Scientist: The target is an acyl carrier protein from Azorhizobium, with this sequence: MPIREGILQATDRVAEQLIRDILATHGKLSVQPATLKATDDLYQVGLSSLATVNVMLEIENRAGVVIPDEALTRATFQTITSLTALLQHLGDQGGA

The starting nanobody, numbered sequentially rather than by an antibody scheme, is: QVQLQESGGGLVQAGGSLRLSCVASGRNLSGWIGVWFRQAPGKERKFVAAIHRTVTVYAESVKGRFTISRDNAKNTVHLQMNSLKPEDTAVYYCHSTTFSPKEQYWGKGTQVTVSS

Co-folded model of the target and the binder:
């Protein structure tokens, strides 16, 4: 197995943990984000429009990225998986 | 030129402790993901721990014994290794990357040897 796969696993784990931490403090969900599967629908567990804005802002602040308007869709915020994928897409902005 | 330099490796008895450091030069990596990997003889390089800002993640085999931390003022990532076991014997590599792993840097590694 090439080391590239180990690097992807490390970055995926960090991104997912960051998303779960943000949901725990800003998502106002009816369950603890640590208990969610990455594919669970966040709207079904209480993610509101207002909480989505706060989650978006905290992602930008903690990850050091700017989320473009075209990425601000209902689908983007639907799951931990979609939010993790967003971070990976935007991750190059996170340099100093 | 960006360089990562590990230090703090060595020989230690089982149950002992070591503290590894990884100093970055040539670029400020404070917003990046810091990662430790290790490679035992004849084995593939394996994930140990990662840190991004205040978020930390660990391999199950080291959880509770190892602590990753970051000193942004010194552009340095640390790995505190406690309760060391012979199974922890490996070359430890510092790695730094972003959430998109297109750009990445590696150290040359530092040997950790844990004797029984």
């Amino acid at each position: 197995m090439p080391i590239r796969e180990g690097i992807l696993q490390a970055t995926d784990r960090v991104a997912e943990q960051l998303i779960r931490d943000i949901l725990a403090t800003h998502g106002k969900l009816s369950v603890q984000p640590a208990t969610l599967k990455a594919t669970d629908d966040l709207y079904q567990v209480g993610l509101s429009s207002l909480a989505t804005v706060n989650v978006m802002l905290e992602i930008e602040n903690r990850a050091g990225v700017v989320i473009p308007d075209e990425a601000l869709t209902r689908a983007t915020f639907q799951t931990i998986t979609s939010l993790t994928a967003l971070l990976q897409h935007l991750g190059d902005q996170g340099g100093a | 030129q960006v360089q990562l330099q590990e230090s703090g490796g060595g020989l230690v008895q089982a149950g002992g402790s070591l503290r590894l450091s990884c100093v970055a030069s040539g670029r400020n990596l404070s917003g990046w993901i810091g990662v430790w990997f290790r490679q035992a003889p004849g084995k593939e390089r394996k994930f140990v721990a990662a840190i991004h800002r205040t978020v930390t993640v660990y391999a199950e085999s080291v959880k509770g014994r190892f602590t990753i931390s970051r000193d942004n003022a010194k552009n340095t990532v640390h790995l505190q290794m406690n309760s060391l076991k012979p199974e922890d014997t490996a070359v430890y590599y510092c790695h730094s990357t972003t959430f998109s792993p297109k750009e990445q840097y590696w150290g040359k590694g530092t040997q950790v040897t844990v004797s029984s």

Colleague: All structures and binding outcomes here are computed, not measured.

Scientist: Imagine swapping the binder's Y to F at position 58, A to L at 59 and F to L at 99. How would affinity compare?

Colleague: Predicted affinity is lower, so the start remains the running best. In CDR2, F58 loses Y58's backbone hydrogen bond to target R13, which position 59 only grazes. In CDR3, F99 lies against target V14, A15 and A63, whereas L99 shifts to A15, L87 and G91. Either change could be costly.

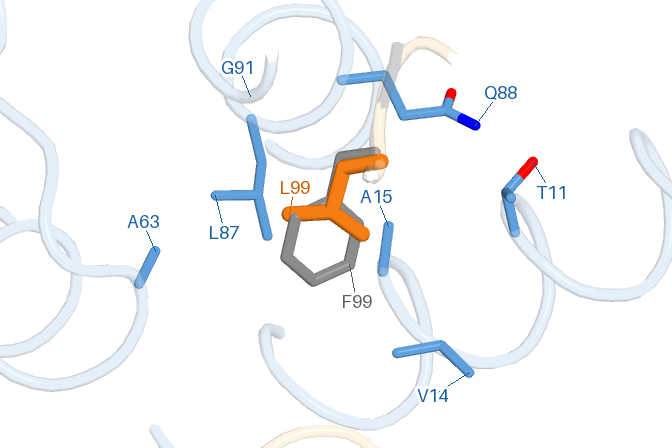
F to L at 99 near target V14, A15, A63 and L87, with the old side chain gray, the new orange and target residues blue. In every panel, a dashed line is a polar contact in that particular model; some don't hold up in repeat predictions, and the text doesn't count them.

Scientist: What happens with I to T at 33 and V to T at 35, in CDR1?

Colleague: Predicted affinity falls sharply. I33 rests on target T11, but T33 only brushes V14. Position 35 skims target A10 either way. These hydrophobic sites probably accommodate hydroxyls poorly.

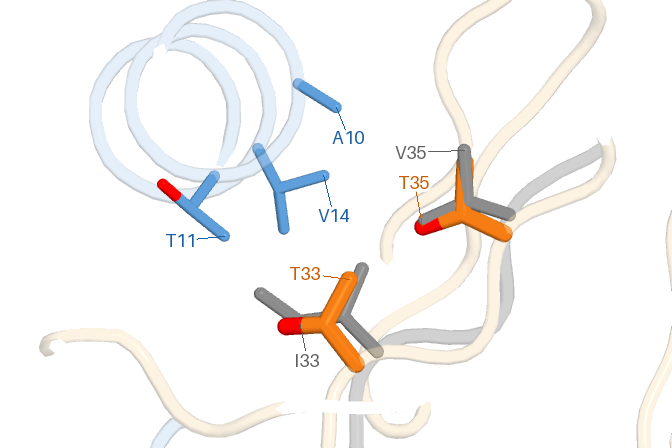
I to T at 33 and V to T at 35, with target A10, T11 and V14.

Scientist: What is the impact of R to Y at 53 and F to D at 99?

Colleague: Strongly negative, most likely. R53 hydrogen-bonds to target R62's backbone and F99 covers a nonpolar patch, where burying a carboxylate would be expensive. The variant has no reliable pose, so that is inference.

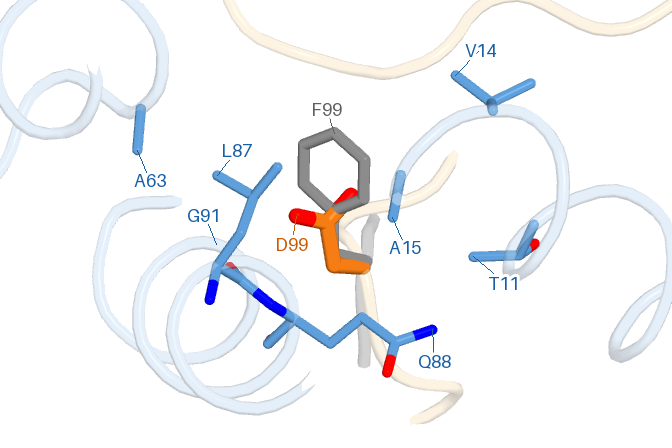
F to D at 99, with target V14, A15 and A63.

Scientist: Is I to V at 33 with T to I at 97 neutral?

Colleague: No, it's predicted to be detrimental. The shorter V33 trades target T11 for V14, while I97 presses on T11, which T97 hardly reached. Binder P101 also loses target L8. The added CDR3 bulk may disturb the loop's fit.

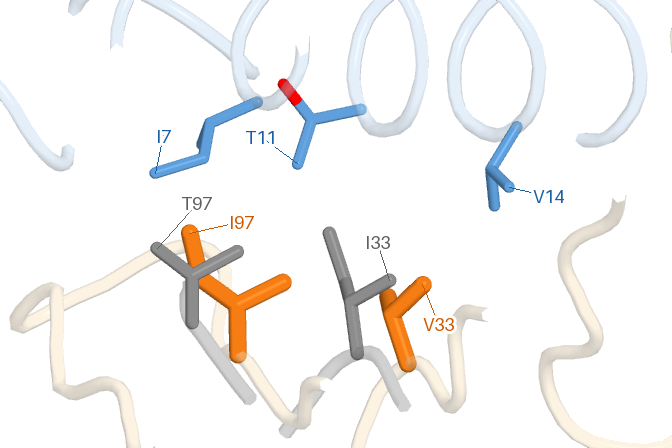
I to V at 33 and T to I at 97, with target I7, T11 and V14.

Scientist: Is R to T at 53, V to D at 55 and Y to E at 58 worth pursuing?

Colleague: No, it's predicted to bind worse. T53 and E58 lose the hydrogen bonds to the backbone of target R62 and to R13. D55 gives up valine's packing on target Q17 and L18 for a salt bridge with R62, but sits near negatively charged D21, which may offset the attraction.

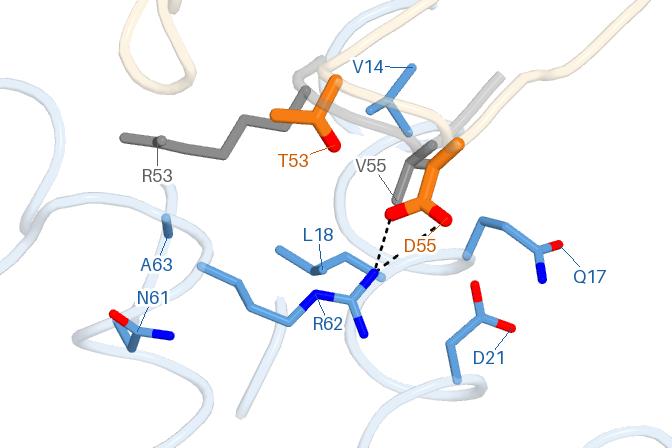
V to D at 55 and R to T at 53, with target Q17, L18, D21 and R62.

Scientist: Gain, loss or neutral for W to L at 32 and V to L at 57?

Colleague: Neutral in the prediction, and not kept. L32 loses tryptophan's contact with target G95, while L57 retains valine's with R13, V14 and Q17. Elsewhere, binder Y58's hydrogen bond goes and K102 gains a salt bridge with target D92, so changes may cancel.

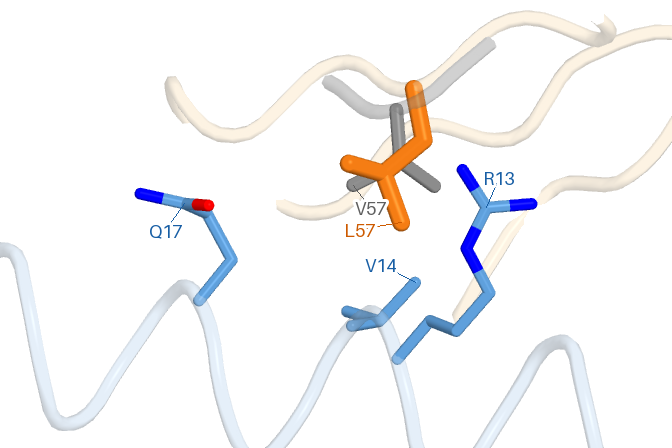
V to L at 57, with target R13, V14 and Q17.

Scientist: How would T to I at 98, F to L at 99 and S to M at 100 compare?

Colleague: Much lower predicted affinity. Isoleucine lacks the hydroxyl T98 can offer target D92, the ring at 99 goes, and methionine needs more room than S100 beside target G91. With no dependable pose, the blame can't be divided.

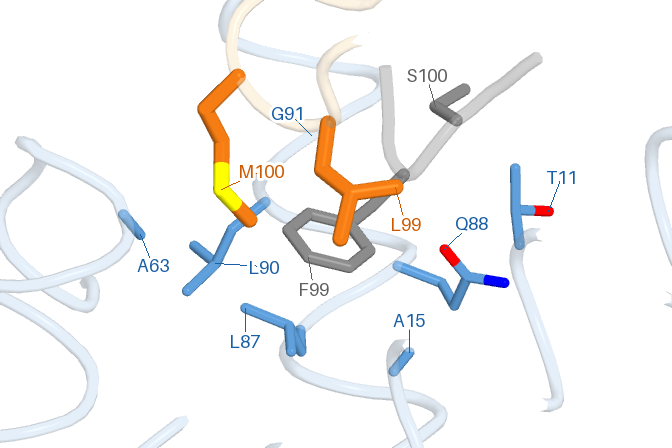
F to L at 99 and S to M at 100, with target A15, A63, L87 and G91.

Scientist: Describe the change from V to R at 35 and S to I at 100.

Colleague: Predicted affinity drops steeply, and the pose is uncertain. Small side chains near target A10 and G91 become a long charged one and a branched one, so crowding is plausible.

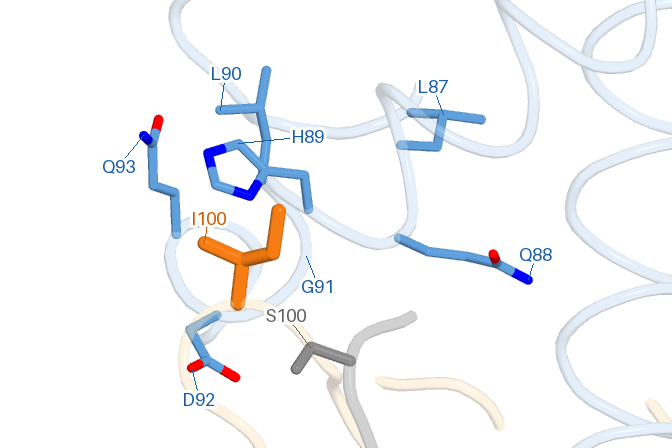
S to I at 100, overlaid on the earlier design's pose, with target L90, G91 and D92.

Scientist: What effect do W to N at 32, F to S at 99 and S to Y at 100 have?

Colleague: Very negative, most likely, with no trustworthy pose. The rings touching target G95 and the V14 patch go, and another appears beside G91. Since losing W32 was tolerated earlier, I suspect the CDR3 swaps more.

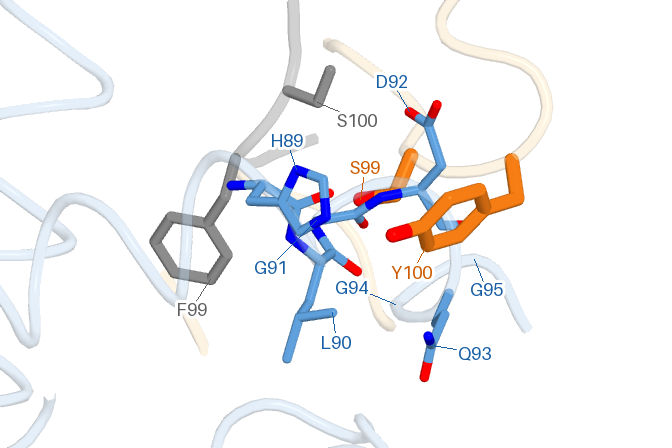
F to S at 99 and S to Y at 100, overlaid on the earlier design's pose, with target G91 and D92.

Scientist: Are H to D at 52 and V to D at 57 neutral together?

Colleague: No, they're predicted to be highly detrimental. Both original residues touch target V14. The complex can't be modelled convincingly, but two carboxylates probably suit that greasy spot badly, despite target R13 nearby.

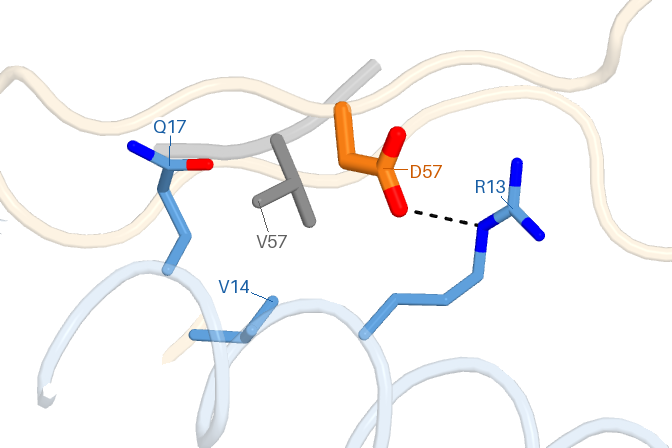
V to D at 57, with target R13, V14 and Q17.

Scientist: Is H to F at 52 with T to K at 98 worth pursuing?

Colleague: Yes, it's predicted to bind better and becomes the running best. H52 touches only target V14, while F52 also reaches L18 and A63. K98 exchanges threonine's hydrogen bond to target D92 for one to G94's backbone. Fuller hydrophobic coverage is an appealing explanation, but neither swap is tested alone.

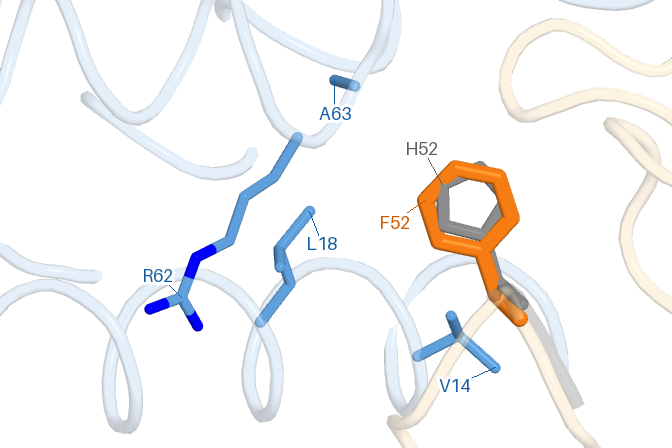
H to F at 52, with target V14, L18 and A63.

Scientist: How would you label R to W at 27 with I to N at 33?

Colleague: A large predicted loss, with no credible pose. R27 has no lasting target contact, whereas I33 leans on target T11. Losing that nonpolar side chain seems likelier to matter, echoing the earlier rounds at 33.

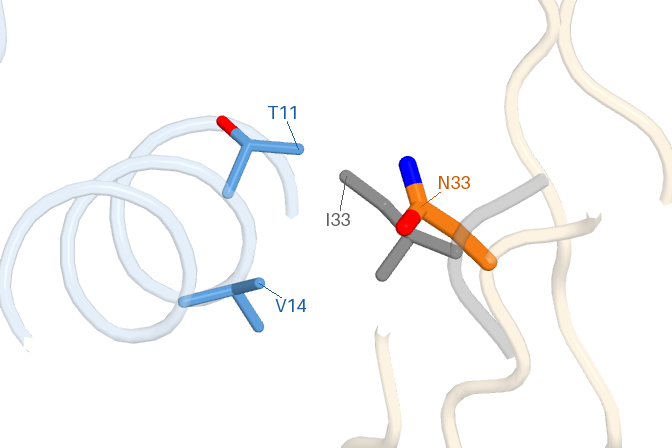
I to N at 33, overlaid on the earlier design's pose, with target T11 and V14.

Scientist: Suppose the running best takes F to M at 52, F to L at 99 and S to A at 100.

Colleague: Predicted affinity is far lower. M52 keeps target V14 and L18 but loses A63. L99 leaves target V14 for L87, and A100 touches G91 and D92. Flat, rigid rings may fit better than aliphatic chains, though the contacts don't explain so large a drop.

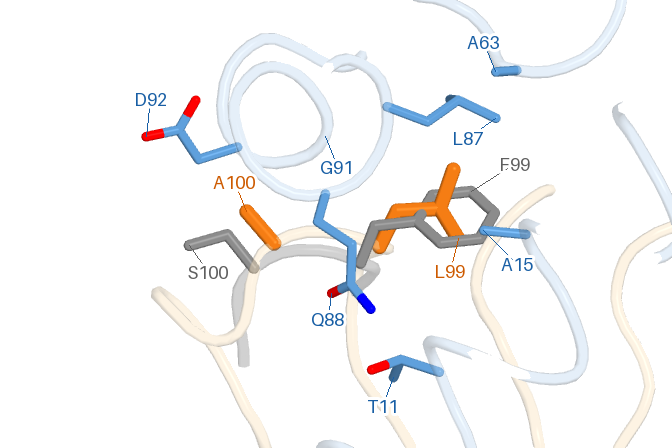
F to L at 99 and S to A at 100, with target A15, L87, G91 and D92.

Scientist: What changes with R to Y at 27 and F to L at 99?

Colleague: Predicted affinity falls. Neither residue at 27 engages the target, while L99 again abandons target V14 for L87 and G91, and binder S100 loses G91. This is the clearest hint that 99 prefers phenylalanine.

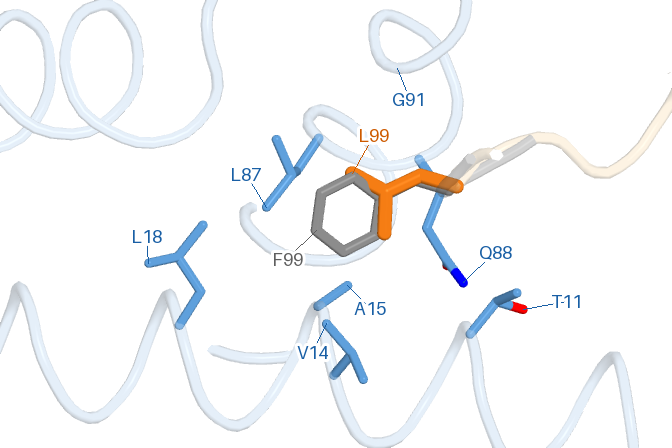
F to L at 99, with target V14, A15, L87 and G91.

Scientist: What is the impact of G to A at 34, A to P at 59 and H to L at 95?

Colleague: Positive, most likely, and all three enter the running best. L95 sits on target I7 as histidine did, perhaps as a better hydrophobic match. Position 34 stays clear of the target and 59 still grazes R13, but alanine and proline could stiffen the binder's backbone. The contacts alone don't explain the gain.

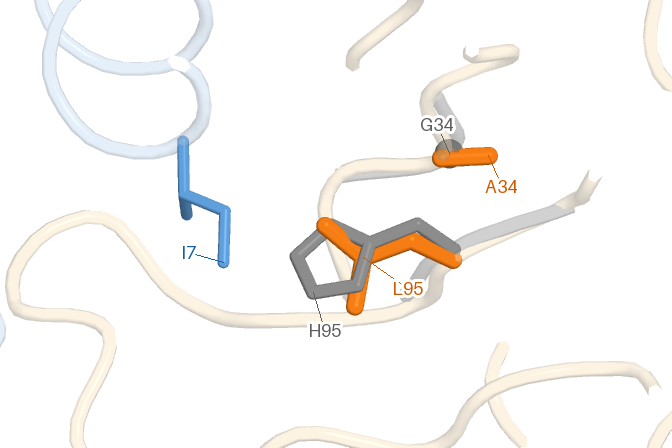
H to L at 95 and G to A at 34, with target I7.

Scientist: Is Y to A at 58 with S to N at 100 neutral?

Colleague: Yes, it's predicted to be neutral, and isn't carried forward. A58 keeps the hydrogen bond to target R13, which uses the binder's backbone, so the ring seems dispensable. N100 replaces serine's packing on target G91 with glancing contacts around it.

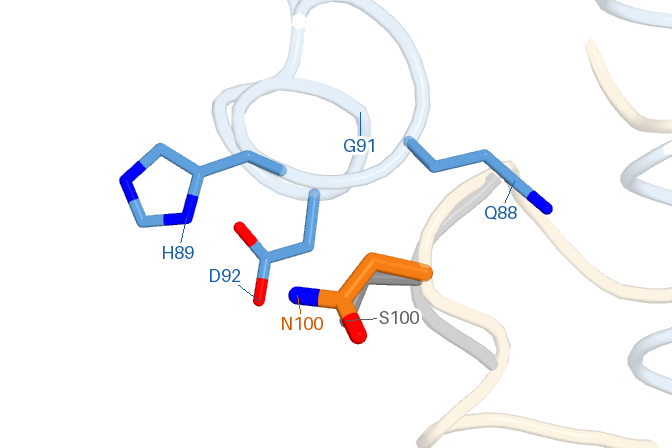
Y to A at 58 is not drawn, but S to N at 100 is shown with target Q88, H89, G91 and D92.

Scientist: Is F to Y at 52 with V to T at 55 worth pursuing?

Colleague: Yes, predicted binding improves, making this the running best. Y52 keeps target V14 and L18 but releases A63, and binder R53 moves its hydrogen bond from target R62's backbone to A63's. T55 adds target V14 to valine's Q17 and L18. Uncharged hydroxyls may suit the patch's polar rim.

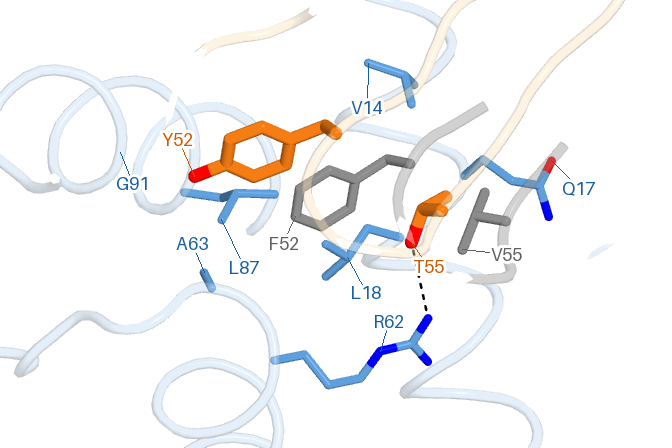
V to T at 55 and F to Y at 52, with target V14, Q17, L18 and A63.

Scientist: Gain, loss or neutral for T to V at 55 and P to A at 59?

Colleague: A predicted loss. V55 loses target V14, binder R53 lets go of target A63, and position 59 still barely reaches R13. This suggests T55, P59 or both help, without separating them.

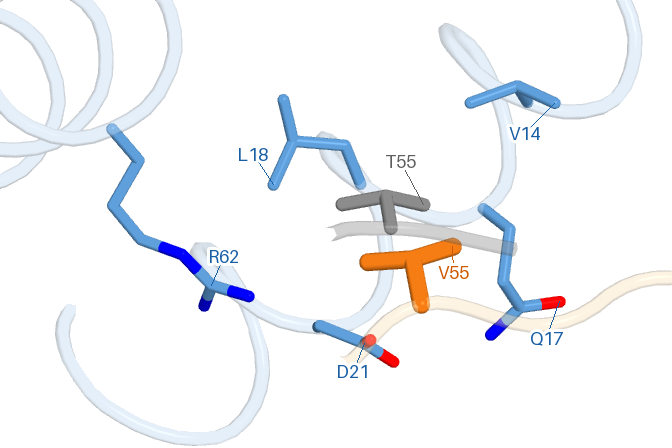
T to V at 55, with target V14, Q17 and L18.

Scientist: Which design comes out best overall?

Colleague: The one carrying A34, Y52, T55, P59, L95 and K98, with a confidently modelled interface and far better predicted binding than the start: QVQLQESGGGLVQAGGSLRLSCVASGRNLSGWIAVWFRQAPGKERKFVAAIYRTTTVYPESVKGRFTISRDNAKNTVHLQMNSLKPEDTAVYYCLSTKFSPKEQYWGKGTQVTVSS

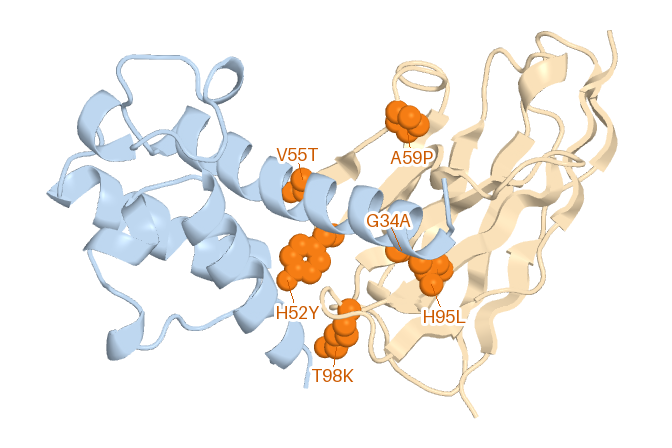
The final complex, with the target pale blue, the binder pale orange and side chains differing from the start as orange spheres.

Scientist: What does this target want from a binder?

Colleague: The predictions favor nonpolar coverage of its helical face. Binder F37, W106 and L95 cover the area around target I7, F47 and V35 meet A10, and I33 meets T11. Around target V14 and L18, they favor an aromatic at binder position 52, threonine at 55 and valine or leucine at 57. Phenylalanine is preferred at 99, ending up against target T11, A15, Q88 and D92. Hydrogen bonds line the edges, from binder R53 to target A63, Y58 to R13, and positions 98 to 100 to D92.

Most swaps come in groups, so individual preferences are inferred. The predictions argue against aspartate at binder positions 52, 55, 57 or 99, polar or charged residues at 33 or 35, removing the ring at 52 or 99, and bulk at 100.